The target is inosine/xanthosine triphosphatase from Pseudomonadota.

Target sequence: MATIVVASKNPVKVGAVEEAFRAMMPEGDLAFVPVEVDSGVPDQPMGDEETRLGAITRAENARFVQTNAQFCVGLEGGIAVVEGQAYTFAWMAILDQAGTLSTSRSLMLPLPSEIMERVQAGVELGHAIDEVFGTTNIKHKGGAFGIFTDNRLTRKSVYVDTLIAALVPFTNPVFGSA

Starting minibinder sequence: SEAERETIRQALDVQAQLIATQKAGHAEAGGIRDILEYEAVMNLYYPTIRALHAEIRRLWRVLPDLQNQ

The binding outcomes here are computed from the interfaces of predicted structures, and nothing is measured.

The first variant combines Y38->L, H53->Y and W60->Y in the binder's second helix. Y38 lies against target M46 and E50 and hydrogen-bonds to E50. H53 contacts target I56 and hydrogen-bonds to T57 and E60, while W60 rests on target R63 and F64. In this variant, predicted recognition of the target is far poorer than in the starting design. No reliable binding pose emerges. Lost hydrogen bonds may contribute, but the three mutations cannot be judged separately.

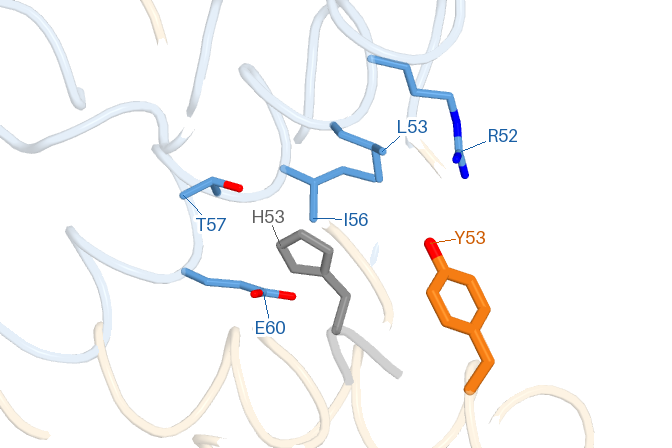
H53->Y overlaid on the earlier design's pose, with the old side chain in gray, the new one in orange and target R52, L53, I56, T57 and E60 in blue. In every panel, a dashed line is a polar contact in that particular model; the text goes by what most predictions agree on, which may be fewer bonds.

Next come H26->Y, I56->R and R61->I. H26, in the binder's first helix, touches target P42 and hydrogen-bonds to E50. In the second helix, I56 meets target F64, and R61 grazes target A98, G99 and T100. Relative to the starting design, this variant is predicted to bind much worse. Its placement on the target is uncertain. Replacing a hydrogen-bonding histidine or putting charge into a hydrophobic contact could each be costly.

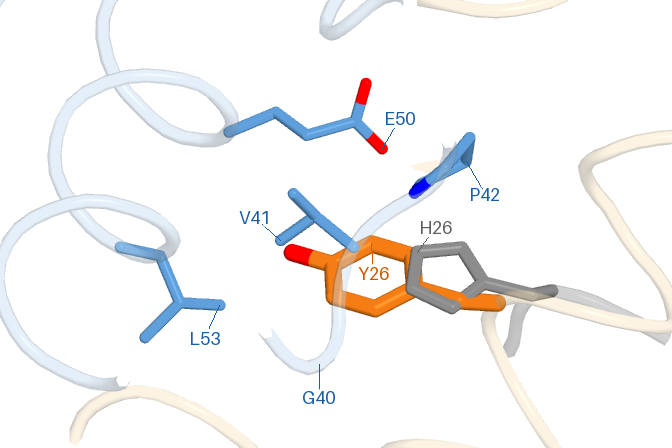
H26->Y with target G40, V41, P42, E50 and L53.

M42->Y changes a second-helix residue that only brushes target E50. The mutation is expected to make the binder much looser than the starting design. No dependable pose is found, and so faint an original contact does not explain the loss. A rigid ring may fit poorly where a flexible methionine is accommodated.

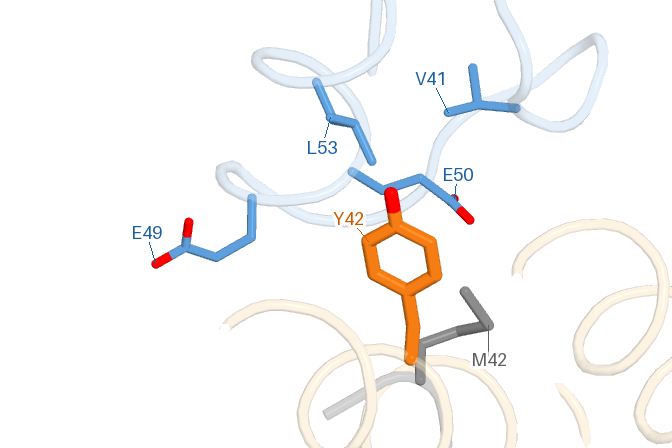
M42->Y with target V41, E49, E50 and L53.

R33->E, R50->M and R57->K alter three binder arginines. R33, in the loop between the helices, touches target Q120. R50 forms a salt bridge with target E49, and R57 forms one with target E60 while lying against L95 and L101. In this variant, computed recognition is far poorer than in the starting design. The complex cannot be modelled with confidence. Methionine cannot keep a salt bridge and lysine has a shorter reach than arginine, so weaker pairing with the target's glutamates is one possible cause.

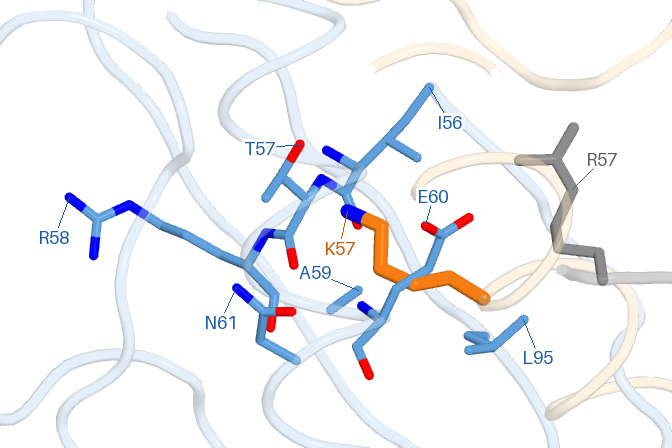
R57->K overlaid on the earlier design's pose, with target residues including I56, T57, E60, N61 and L95.

Q15->R replaces a first-helix glutamine that hydrogen-bonds to target N61 and leans on target F64. Relative to the starting design, Q15->R is predicted to bind much worse. No trustworthy pose results. The site may need glutamine's length and neutral amide, which can both donate and accept hydrogen bonds.

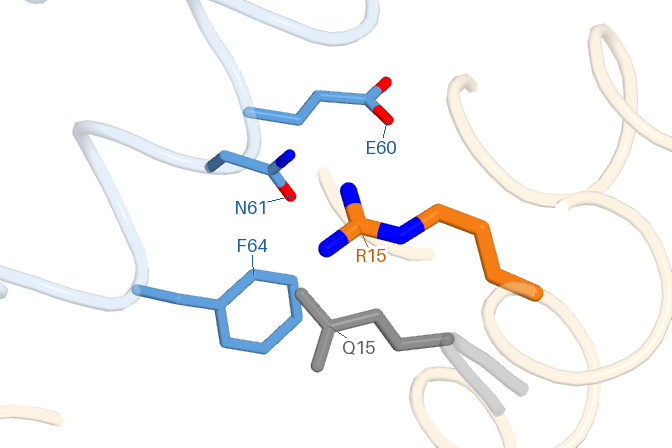
Q15->R overlaid on the earlier design's pose, with target E60, N61 and F64.

P64->F sits toward the end of the binder's second helix, where the proline makes no consistent target contact. It is expected to make the binder tighter than the starting design. The new ring settles against target loop residues Q97 and A98, and binder R61 gains a hydrogen bond to the A98 backbone. The added contacts plausibly secure this end of the interface, and removing proline may also steady the helix. This becomes the best design so far, and P64->F is carried forward.

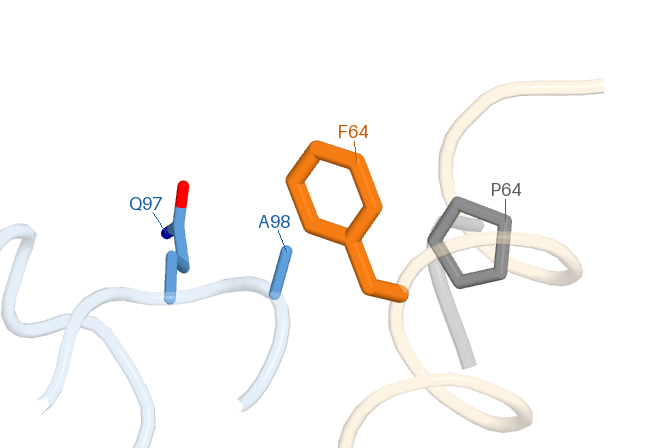
P64->F with target Q97 and A98.

Y46->R replaces a second-helix tyrosine lying across target helix residues E49, E50 and L53. In the Y46->R variant, predicted recognition is poorer than in the best design so far. The arginine touches the same three residues, and binder R33 picks up target A121, so the contacts alone do not explain the decline. No salt bridge forms despite the nearby glutamates, suggesting that a broad ring serves this surface better than a positive charge.

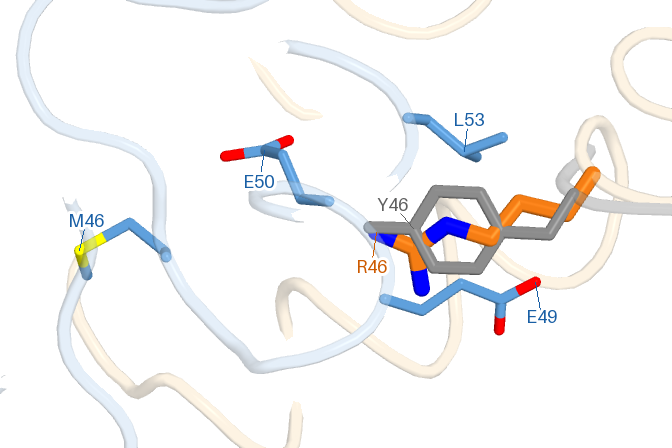
Y46->R with target M46, E49, E50 and L53.

I49->Y, H53->F and R57->F put aromatic side chains along the binder's second helix. I49 touches target L53, H53 hydrogen-bonds to target T57 and E60, and R57 pairs with target E60. Relative to the best design so far, this variant is predicted to bind worse. Binder Y49 still meets target L53, binder F53 covers target L53, I56, T57 and E60, and binder F57 contacts target I56, L95 and L101. However, the H53 hydrogen bonds and R57 salt bridge are gone, as is binder H26's bond to target E50. Extra packing and a new hydrogen bond from binder W60 to target E60 apparently do not make up for them.

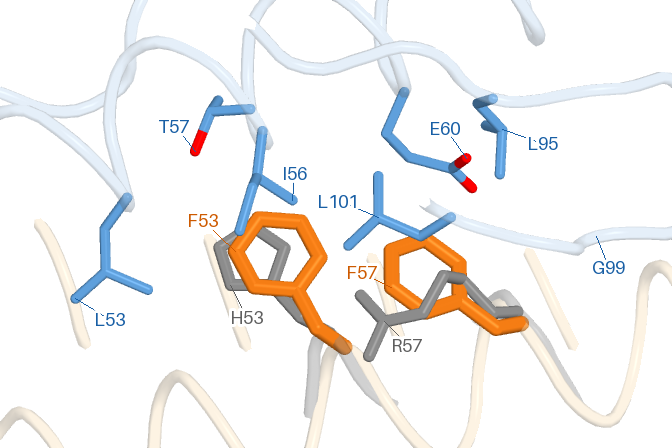
R57->F and H53->F with target L53, I56, T57, E60, L95, G99 and L101.

Y46->I returns to the binder tyrosine that spans target E49, E50 and L53. It is expected to make the binder looser than the best design so far. Isoleucine reaches only target L53. Together with the arginine result, this suggests that neither hydrophobicity nor reach alone matches a flat aromatic face here.

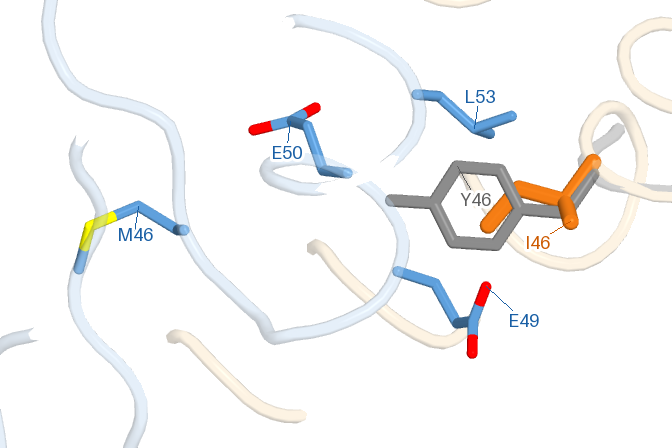
Y46->I with target M46, E49, E50 and L53.

Another variant combines I35->V, H53->L and R61->E. Binder I35, early in the second helix, sits against target M46 and V81. H53 bonds to target T57 and E60, and R61 bonds to the target's A98 backbone. In this variant, modelled recognition is far poorer than in the best design so far. No convincing pose is obtained. Valine is shorter, and neither the leucine nor the charged glutamate side chain can donate the original hydrogen bonds, so any of the three could contribute.

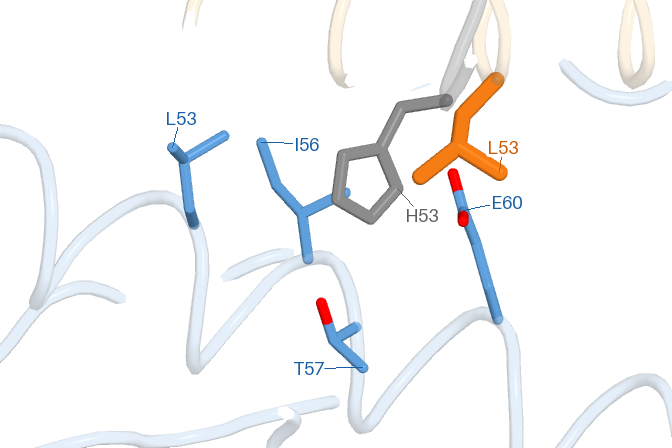
H53->L overlaid on the earlier design's pose, with target L53, I56, T57 and E60.

H26->I, E39->V and H53->K follow. Binder H26 contacts target V41 and P42 and bonds to E50, E39 touches target G47, and H53 bonds to target T57 and E60. Relative to the best design so far, this variant is predicted to bind much worse. I26 has no lasting target contact, and V39 shifts to target M46. K53 touches target L53 and forms a salt bridge with E60, but loses the bond to T57. Binder A11 and L12 also leave target F64, and Q15 loses its bond to target N61. The first helix's weakened hold seems to outweigh the gains, which include a hydrogen bond from binder Y46 to target E50.

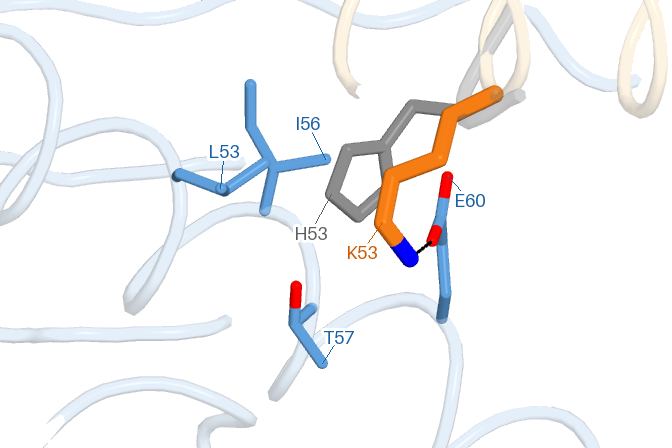
H53->K with target L53, I56, T57 and E60.

Q15->S shortens the binder residue that bonds to target N61 and rests on target F64. It is expected to make the binder much looser than the best design so far. The prediction settles on no clear pose. Serine is polar but probably too short to make these contacts, which, alongside the arginine result, points to a specific fit for glutamine.

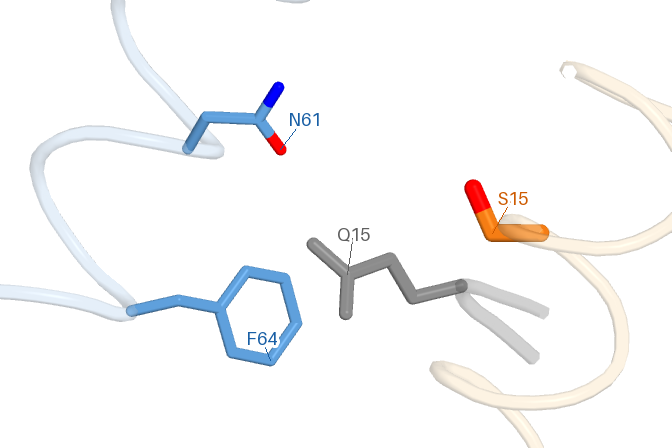
Q15->S overlaid on the earlier design's pose, with target N61 and F64.

L36->E changes a second-helix leucine that scarcely reaches target V81. In the L36->E variant, predicted recognition is about equal to that of the best design so far. The glutamate makes no persistent target contact, so the position probably lies far enough toward the rim to tolerate charge. The mutation is not kept.

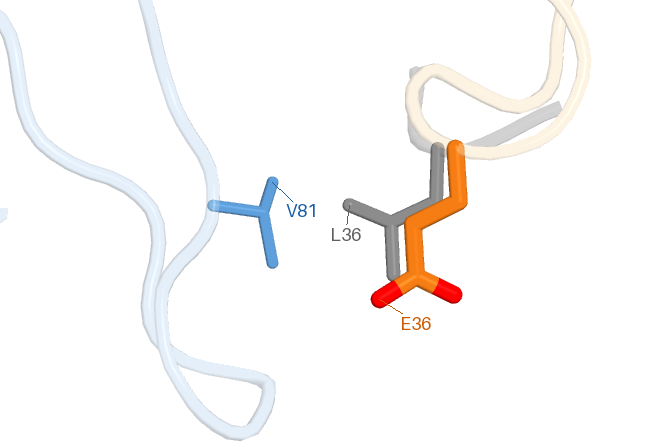
L36->E with target V81.

Y38->L, now on its own, replaces the binder tyrosine that covers target M46 and E50 and hydrogen-bonds to E50. Relative to the best design so far, Y38->L is predicted to bind much worse. Leucine keeps only the contact with target M46, and neighboring binder E39 loses target G47. The smaller side chain seems unable to span the patch that the ring covers.

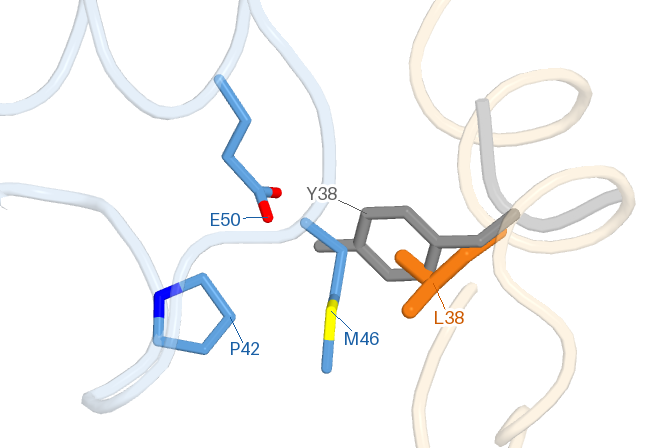
Y38->L with target P42, M46 and E50.

Y38->F, Y46->W and W60->F exchange three second-helix aromatics for others. Y38 contacts target M46 and bonds to E50, Y46 spans target E49, E50 and L53, and W60 rests on target R63 and F64. Together the mutations are expected to make the binder tighter than the best design so far. Binder F38 loses the hydrogen bond but still covers both target residues, while W46 keeps its position's contacts and adds a hydrogen bond to target E50. Binder F60 retains target R63 and F64 and adds E60 and L95. Binder H26 also gains packing against target E50, and I35 against target I79, although binder R50 now lies near the like-charged target R52. Broader packing with a replacement hydrogen bond may explain the gain, but no single mutation can be credited. All three are kept.

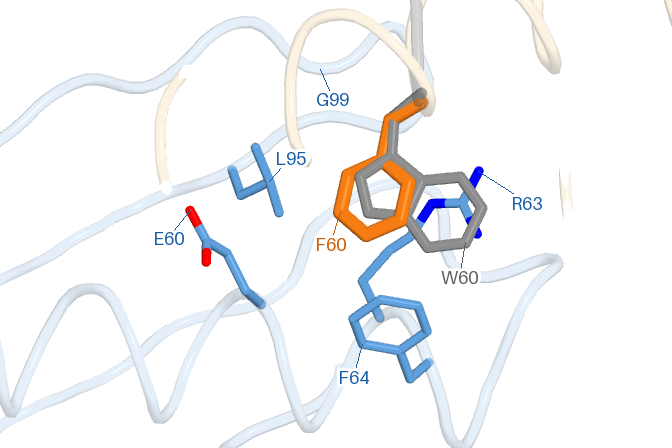
W60->F with target E60, R63, F64, L95 and G99.

The best design overall carries Y38->F, Y46->W, W60->F and P64->F. It has a confidently modelled interface and is predicted to bind far better than the starting design.

Final sequence: SEAERETIRQALDVQAQLIATQKAGHAEAGGIRDILEFEAVMNLYWPTIRALHAEIRRLFRVLFDLQNQ

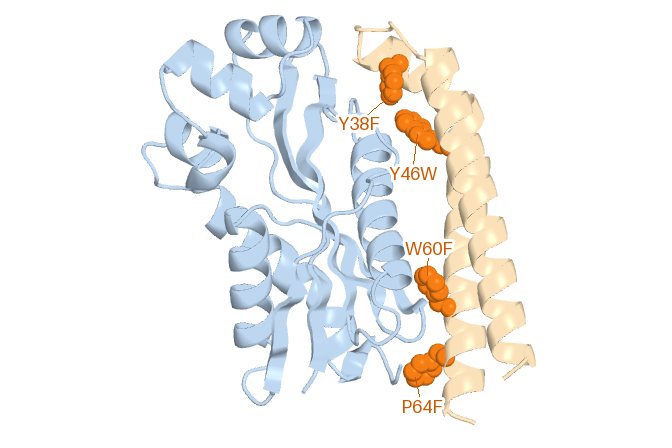
The final complex, with the target in pale blue, the binder in pale orange and side chains that differ from the start as orange spheres.

The predictions favor a binder that combines aromatic packing with well-placed polar groups along the target helix running through E49 to F64. Binder position 38 needs a ring over target M46 and E50, with the hydroxyl dispensable at least alongside W46 and F60. Position 46 prefers an aromatic across target E49, E50 and L53. Phenylalanine at binder 64 extends the interface to target Q97 and A98, and phenylalanine at 60 fits the best combination. Binder A11, L12 and I56 provide hydrophobic contacts with target F64, as I35 does with target M46, I79 and V81 and I49 with target L53.

Among polar residues, the clearest predicted preference is for binder Q15 opposite target N61. The best design also retains hydrogen bonds from Q22 to target T57, H26 to target E50, H53 to target T57 and E60, and R61 to target A98 and T100, plus salt bridges from R50 to target E49 and R57 to target E60. Q22 is untested and the others were changed only in combinations, so their individual importance is less certain. The predictions argue against arginine or serine at binder 15, leucine at 38, tyrosine at 42, arginine or isoleucine at 46, and trading the central polar contacts for hydrophobic bulk.